Scientist: The target is an Imm31 family immunity protein from Pseudomonadota: MEYFERVKILSKDPNLSELDSREGVVIGFSETSASIWCAIYVDGKTWMIQENDLVRLGDKVDPQTIYPPSTA

The starting nanobody, numbered sequentially, is: QVQLVESGGGLVQPGGSLRLSCAASGFTFSNYYMYWVRQAPGKGPEWLSHMDRSGGTAKYTDSVKGRFTISRDNAKNTLYLQMNSLKPDDTAVYYCVAGEELKYSELYWGQGTQVTVSS

Predicted complex (target, then binder):
């Protein structure tokens, strides 16, 4: 998984049901002892999602198009 | 309402130090994982560091490990980033970010504070 890759959220976990099948952009990573977590930019919001619940779509977006939800 | 307000940014020479603060309100600060994220001109966000709810565990990306120190004071609802040995490549807007849990959480962002490292 790389920064600014387009990804699809694919999970049967009920906690991801509202995000399942949605597409987003990888904008960050957080490592725990057990797994890698990705910060995913979806429709102006950022979500922390486990890497195993993501599928790479094979392309990237321009990093300059990604802004944090706060635009100050 | 959730608020995160960063401060302590400014202009500093290479090799210098800065201490950033993030004042939190509108939520129970001690229940939140906290993160520092920066975005340099022409680049996307870079996730620098995070700290668990109690402050017992801190993690850092390789580019800042050994130079930056994350800390929190749950009695003051404040997150800190001590930045030492600053380099021009550290020039960015620095954001405080909060999430209740690592799994499936929406993240909340502050407004950012500018740090400029230039001779």
């Amino acid at each position: 998984m790389e920064y600014f890759e387009r990804v699809k959220i694919l999970s049967k976990d009920p906690n991801l049901s509202e995000l399942d099948s949605r597409e987003g952009v990888v904008i960050g990573f957080s490592e725990t002892s057990a797994s890698i977590w990705c910060a995913i930019y979806v429709d102006g919001k950022t979500w922390m999602i486990q890497e195993n619940d993501l599928v790479r779509l094979g392309d990237k977006v321009d990093p300059q198009t990604i802004y944090p939800p706060s635009t100050a | 309402q959730v608020q995160l307000v960063e401060s302590g940014g400014g202009l500093v020479q290479p090799g210098g130090s800065l201490r950033l603060s993030c004042a939190a309100s509108g939520f129970t600060f001690s229940n939140y994982y906290m993160y520092w994220v920066r975005q340099a001109p022409g680049k996307g966000p870079e996730w620098l560091s995070h700290m668990d709810r109690s402050g017992g565990t801190a993690k850092y990306t390789d580019s800042v490990k050994g130079r930056f120190t994350i800390s929190r004071d749950n009695a003051k609802n404040t997150l800190y980033l001590q930045m030492n040995s600053l380099k021009p490549d550290d020039t960015a807007v620095y954001y405080c970010v909060a999430g209740e849990e690592l799994k499936y959480s929406e993240l909340y962002w502050g407004q950012g504070t500018q740090v400029t490292v230039s001779s």

All structures and binding effects here are computed, not measured.

Binder H50, in CDR2, only grazes target S30 and E31. Is H50E good or bad for binding?

Colleague: Good, in the prediction. E50 hydrogen-bonds to S30 and rests against it, probably because a carboxylate suits that hydroxyl. Binder W109 gains contact with target I27, while binder W47 loses its hydrogen bond to I27's backbone. This variant becomes the reference.

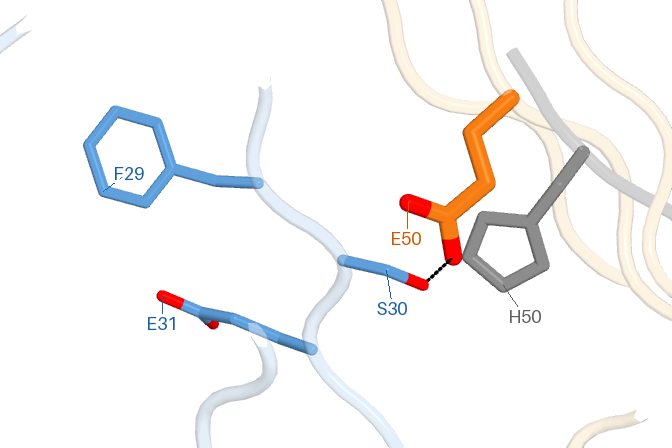
H50E near target F29, S30 and E31, with the old side chain gray, the new one orange and the target blue. In every panel, a dashed line is a polar contact in that particular model; the description keeps to bonds found in a majority of the models.

Scientist: In CDR1, Y35 contacts target S30 and M48. In CDR3, K103 brushes target W37 and M48, while Y104 lies against D13, L16, W37 and I49 and hydrogen-bonds to Q50 and D53. Which binds more tightly, Y35W/K103M/Y104N or the reference?

Colleague: The variant is predicted to, and becomes the reference. W35 keeps the M48 contact, and M103 stays peripheral. N104 hydrogen-bonds to target D13, D53 and the Q50 backbone, and through its own backbone to N15. A small amide plausibly suits this polar pocket, though the three replacements share the credit.

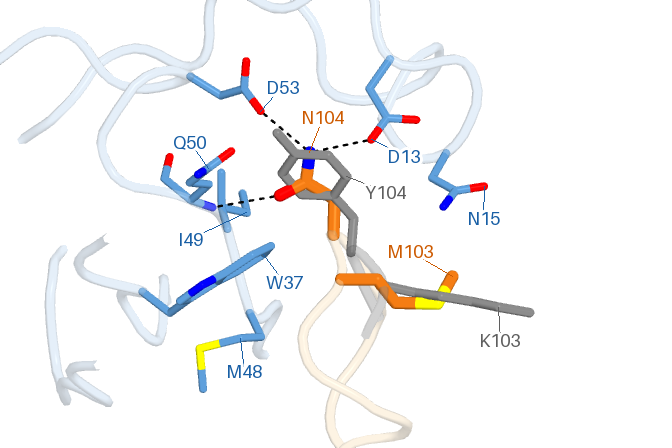
Y104N and K103M among target D13, N15, W37, M48, Q50 and D53.

Scientist: Binder E50 hydrogen-bonds to target S30. Does E50L improve complementarity?

Colleague: No, predicted binding worsens greatly. Leucine cannot make that bond and hardly reaches S30 or E31. Binder W35 picks up a hydrogen bond to S30, apparently without compensating. We keep E50.

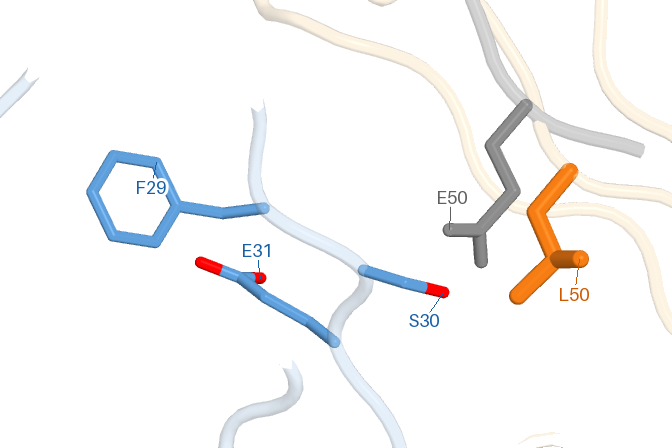
E50L beside target F29, S30 and E31.

Scientist: In CDR3, L102 rests on target W37, and E106 on target W47. How does binding shift, if at all, with L102I/E106D?

Colleague: It shifts sharply downward in the model, so the reference stays. I102 only skims W37, D106 still meets target W47, and binder W109 loses target I27. These modest changes don't readily explain so large a drop.

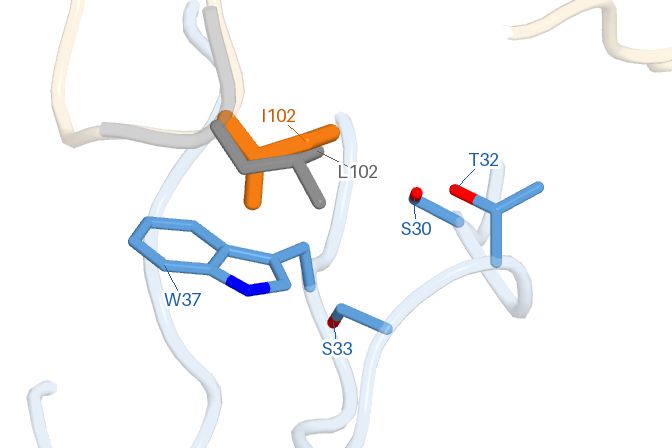
L102I near target S30, T32, S33 and W37.

Scientist: Binder E101 has no steady contact, and L102 still sits on target W37. Is E101G/L102I good or bad?

Colleague: Good, as computed, and it is our new reference. G101 brushes target M48, while I102 now packs against S30, T32 and W37. Glycine may let the loop seat isoleucine better. The previous loss could therefore reflect E106D or isoleucine's surroundings; neither variant separates these.

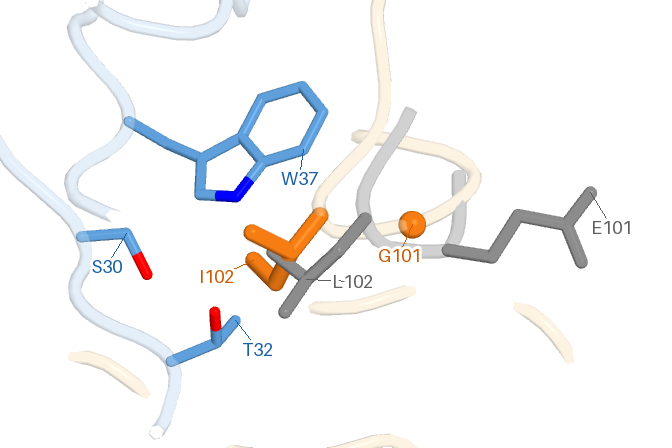
L102I and E101G near target S30, T32 and W37.

Scientist: Binder M103 grazes target W37 and M48, N104 bonds to D13, N15, Q50 and D53, and E106 leans on target W47. Compare M103G/N104E/E106Y with the reference: which binds more tightly?

Colleague: The reference, by a wide predicted margin, so it stays. G103 barely reaches W37, E104 has no steady contact, and Y106 meets target K45 instead. The two target aspartates may repel E104, though its effect isn't isolated.

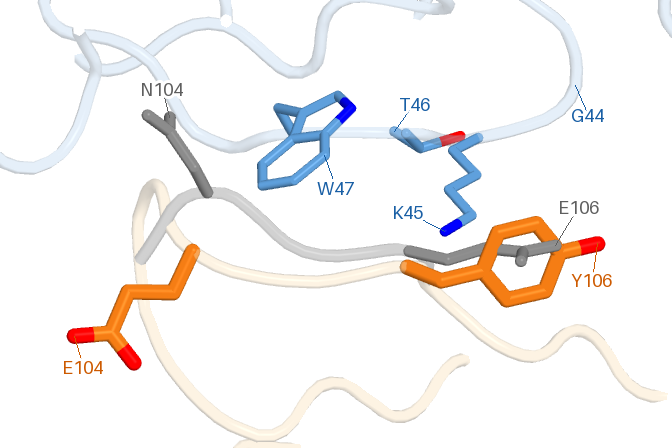
N104E and E106Y near target G44, K45, T46 and W47, with the old binder laid onto the new pose.

Scientist: G56, in CDR2, has no steady target contact. Does G56R improve the fit?

Colleague: No, predicted binding is about the same. Arginine finds no lasting partner either, presumably being too far from the target. We keep glycine.

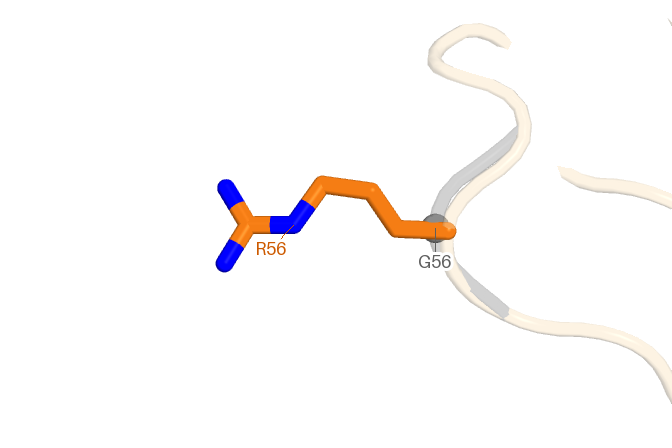
G56R, with no target residue close enough to draw.

Scientist: In CDR3, S105 and L107 form backbone-to-backbone hydrogen bonds with target M48 and T46, respectively. L107 also packs against target T46, W47 and M48. Which way does S105M/L107G move binding?

Colleague: Far downward in the prediction, with no reliable placement of the binder. Glycine removes leucine's packing and may loosen the pairing with the target strand, but methionine could contribute too. The reference stands.

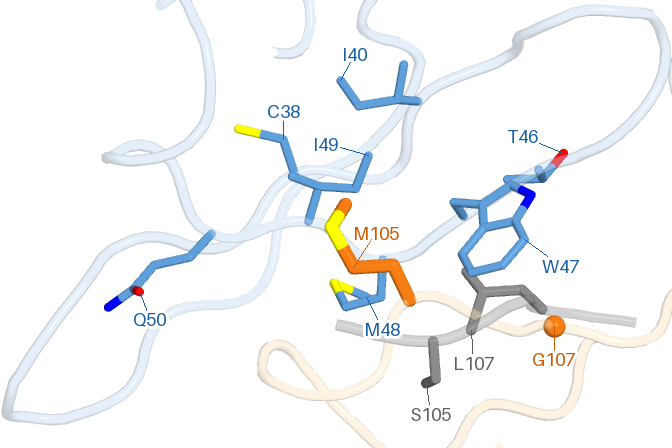
S105M and L107G near target T46, W47 and M48, with the variant laid onto the earlier design's pose.

Scientist: Binder E50 bonds to target S30, I102 contacts S30, T32 and W37, and S105 pairs with M48. Good or bad: E50Y/I102M/S105L?

Colleague: Very bad, as modelled, so we discard it. The binder shifts: Y50 meets target Y3, G28 and F29, M102 just brushes M48, and L105 pairs with T46 instead. Framework Q39 and G42 lose their hydrogen bonds to target I66 and Q64. The added bulk may force this rearrangement.

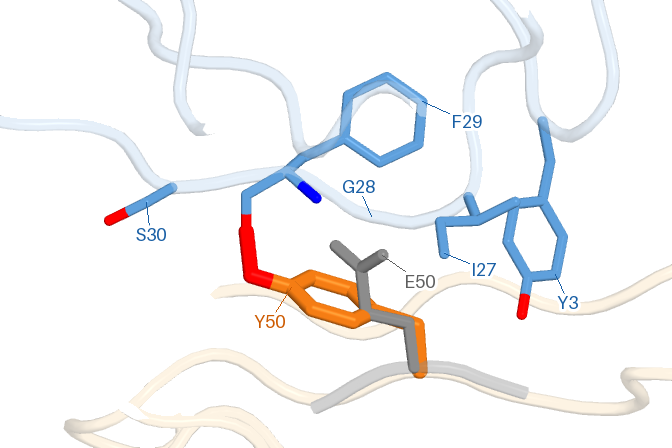
E50Y near target Y3, G28, F29 and S30, with the old binder laid onto the new pose.

Scientist: Binder N104 bonds into the pocket around target D13 and D53, while S105 and L107 pair with target M48 and T46. Does N104A/S105V/L107E or the reference bind more tightly?

Colleague: The reference is expected to, by far, and remains. The variant has no dependable pose. Removing the amide and putting a charge at a hydrophobic contact are both plausible causes.

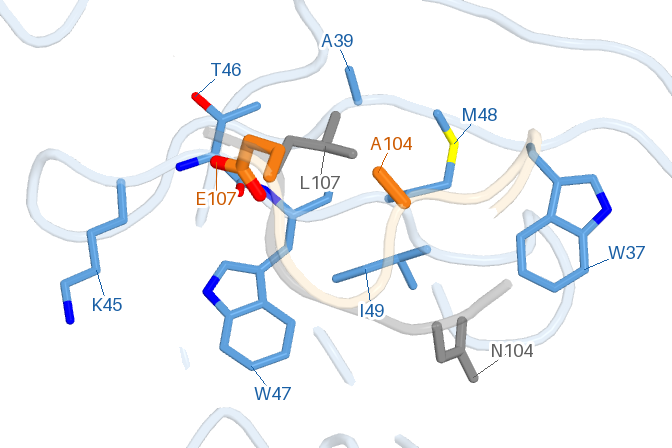
N104A and L107E near target W37, T46, W47 and M48, with the variant laid onto the earlier design's pose.

Scientist: N31, in CDR1, makes no lasting contact. Does N31S improve complementarity?

Colleague: No, computed binding is essentially unchanged. Serine also stays clear of the target, and a lost contact between binder P45 and target F4 seems to matter little. We keep N31.

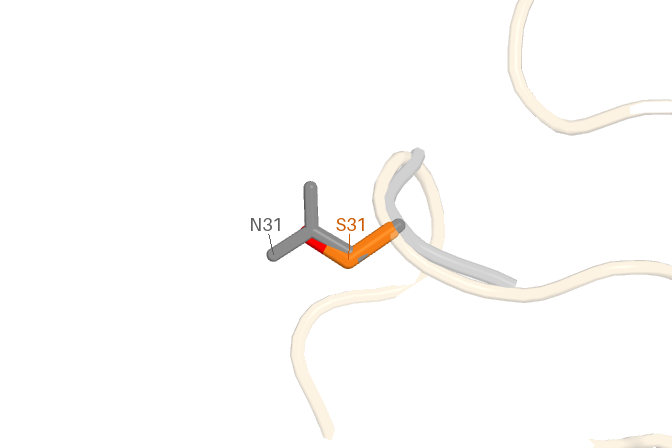
N31S, with no target residue near enough to show.

Scientist: Binder S105 pairs with target M48, and E106 rests on target W47. How does binding respond to S105W/E106I?

Colleague: It falls steeply in the prediction, and the pose becomes uncertain. Tryptophan may crowd the paired backbones, or losing glutamate may hurt. Neither replacement is kept.

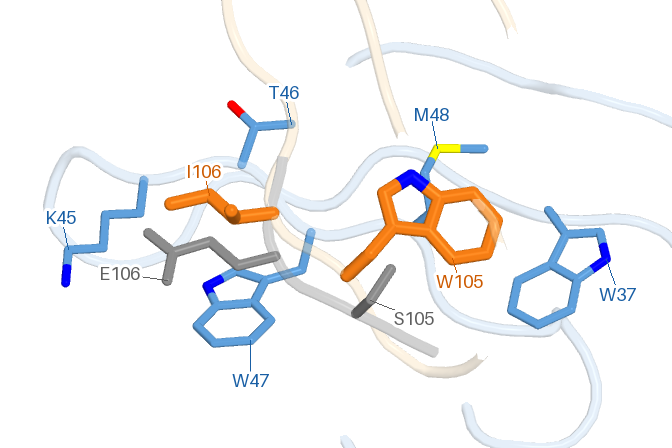
S105W and E106I near target W37, K45, T46, W47 and M48.

Scientist: Binder S105 holds target M48 through its backbone. Is S105A alone good or bad?

Colleague: Neither, by prediction. Alanine preserves that hydrogen bond, suggesting the hydroxyl is dispensable. The reference keeps serine.

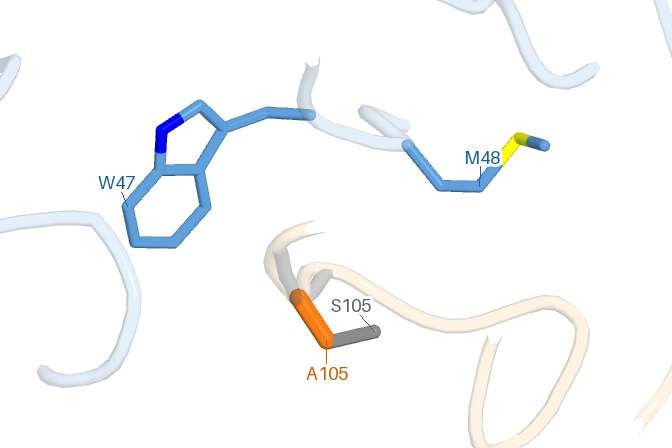
S105A beside target W47 and M48.

Scientist: Binder N104 hydrogen-bonds to target D13, N15, Q50 and D53. Which binds more tightly, N104I or the reference?

Colleague: The reference is predicted to, so it stays. I104 packs against target D13, N15, L16 and W37, but the hydrogen bonds disappear. This single replacement suggests that hydrophobic filling cannot match the amide here.

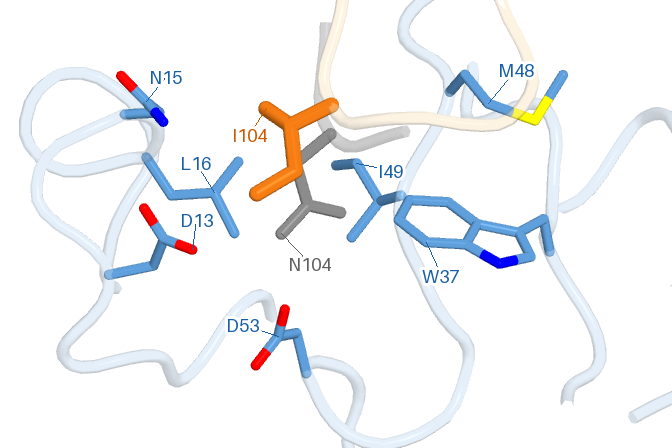
N104I among target D13, N15, L16, W37 and D53.

Scientist: Binder L107 lies against target T46, W47 and M48. Does L107F improve complementarity?

Colleague: No, modelled binding is much worse, and we keep leucine. F107 retains the backbone bond to T46 and additionally reaches target W37 and A39. However, binder I102 loses T32 and W37, and N104 loses its bond to N15. The ring probably displaces the rest of the loop, costing more than the new contacts supply.

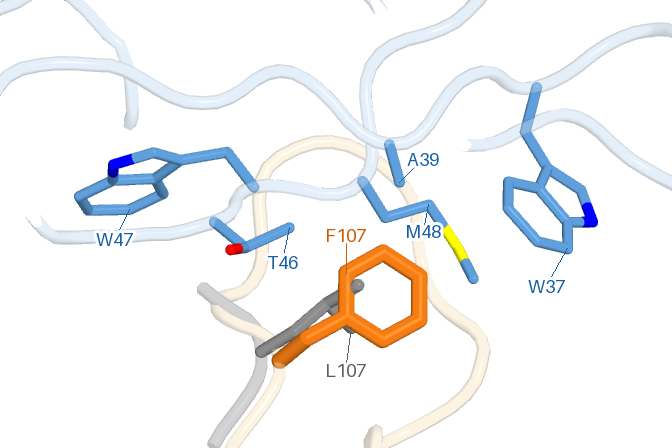
L107F among target W37, A39, T46, W47 and M48.

Scientist: Binder N104 bonds to target D13, N15, Q50 and D53, and E106 contacts target W47. Where does N104L/E106H take binding?

Colleague: Far downward, as computed, with no trustworthy pose. Leucine lacks the amide, as isoleucine did, and histidine may add to the damage. The reference stays.

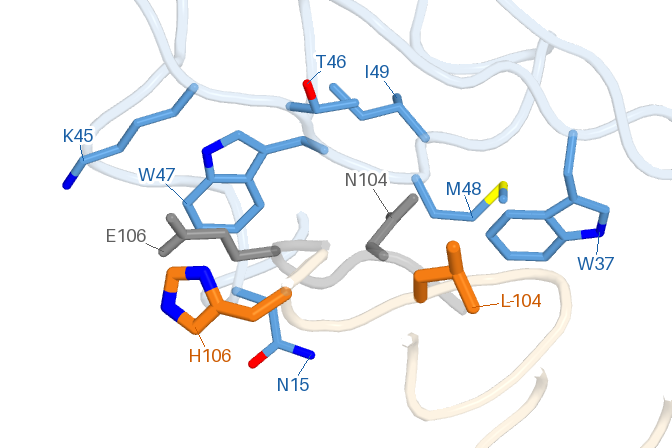
N104L and E106H near target N15, W37, K45 and W47, with the variant laid onto the earlier design's pose.

Scientist: Which design is best overall?

Colleague: The one carrying Y35W/H50E/E101G/L102I/K103M/Y104N. It has a confidently modelled interface and is predicted to bind far better than the start: QVQLVESGGGLVQPGGSLRLSCAASGFTFSNYYMWWVRQAPGKGPEWLSEMDRSGGTAKYTDSVKGRFTISRDNAKNTLYLQMNSLKPDDTAVYYCVAGEGIMNSELYWGQGTQVTVSS

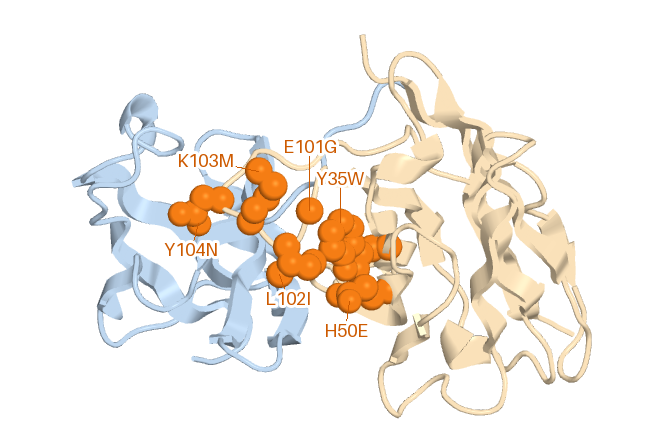
The final complex, with the target pale blue, the binder pale orange and side chains differing from the start as orange spheres.

Scientist: What does this target want from a binder?

Colleague: The predictions favor a CDR3 that pairs its backbone with target T46 and M48, with a small residue at binder 105 and leucine at 107. They favor hydrogen-bonding side chains at two sites: glutamate at binder 50 for target S30, and asparagine at 104 for D13 and D53. Binder G101 with I102 suits the surface around target W37.

Binder W35 covers target M48. Framework Q39, P45, W47, Y95 and W109, never varied, extend the interface across target F4, I27, I66 and P68.

Avoid aliphatic replacements at binder 50 and 104, and phenylalanine at 107. Every variant that enlarges 105 or replaces E106 is predicted to be much weaker, though each carries other changes too. The replacements at binder 31 and 56, away from the target, offer no predicted gain.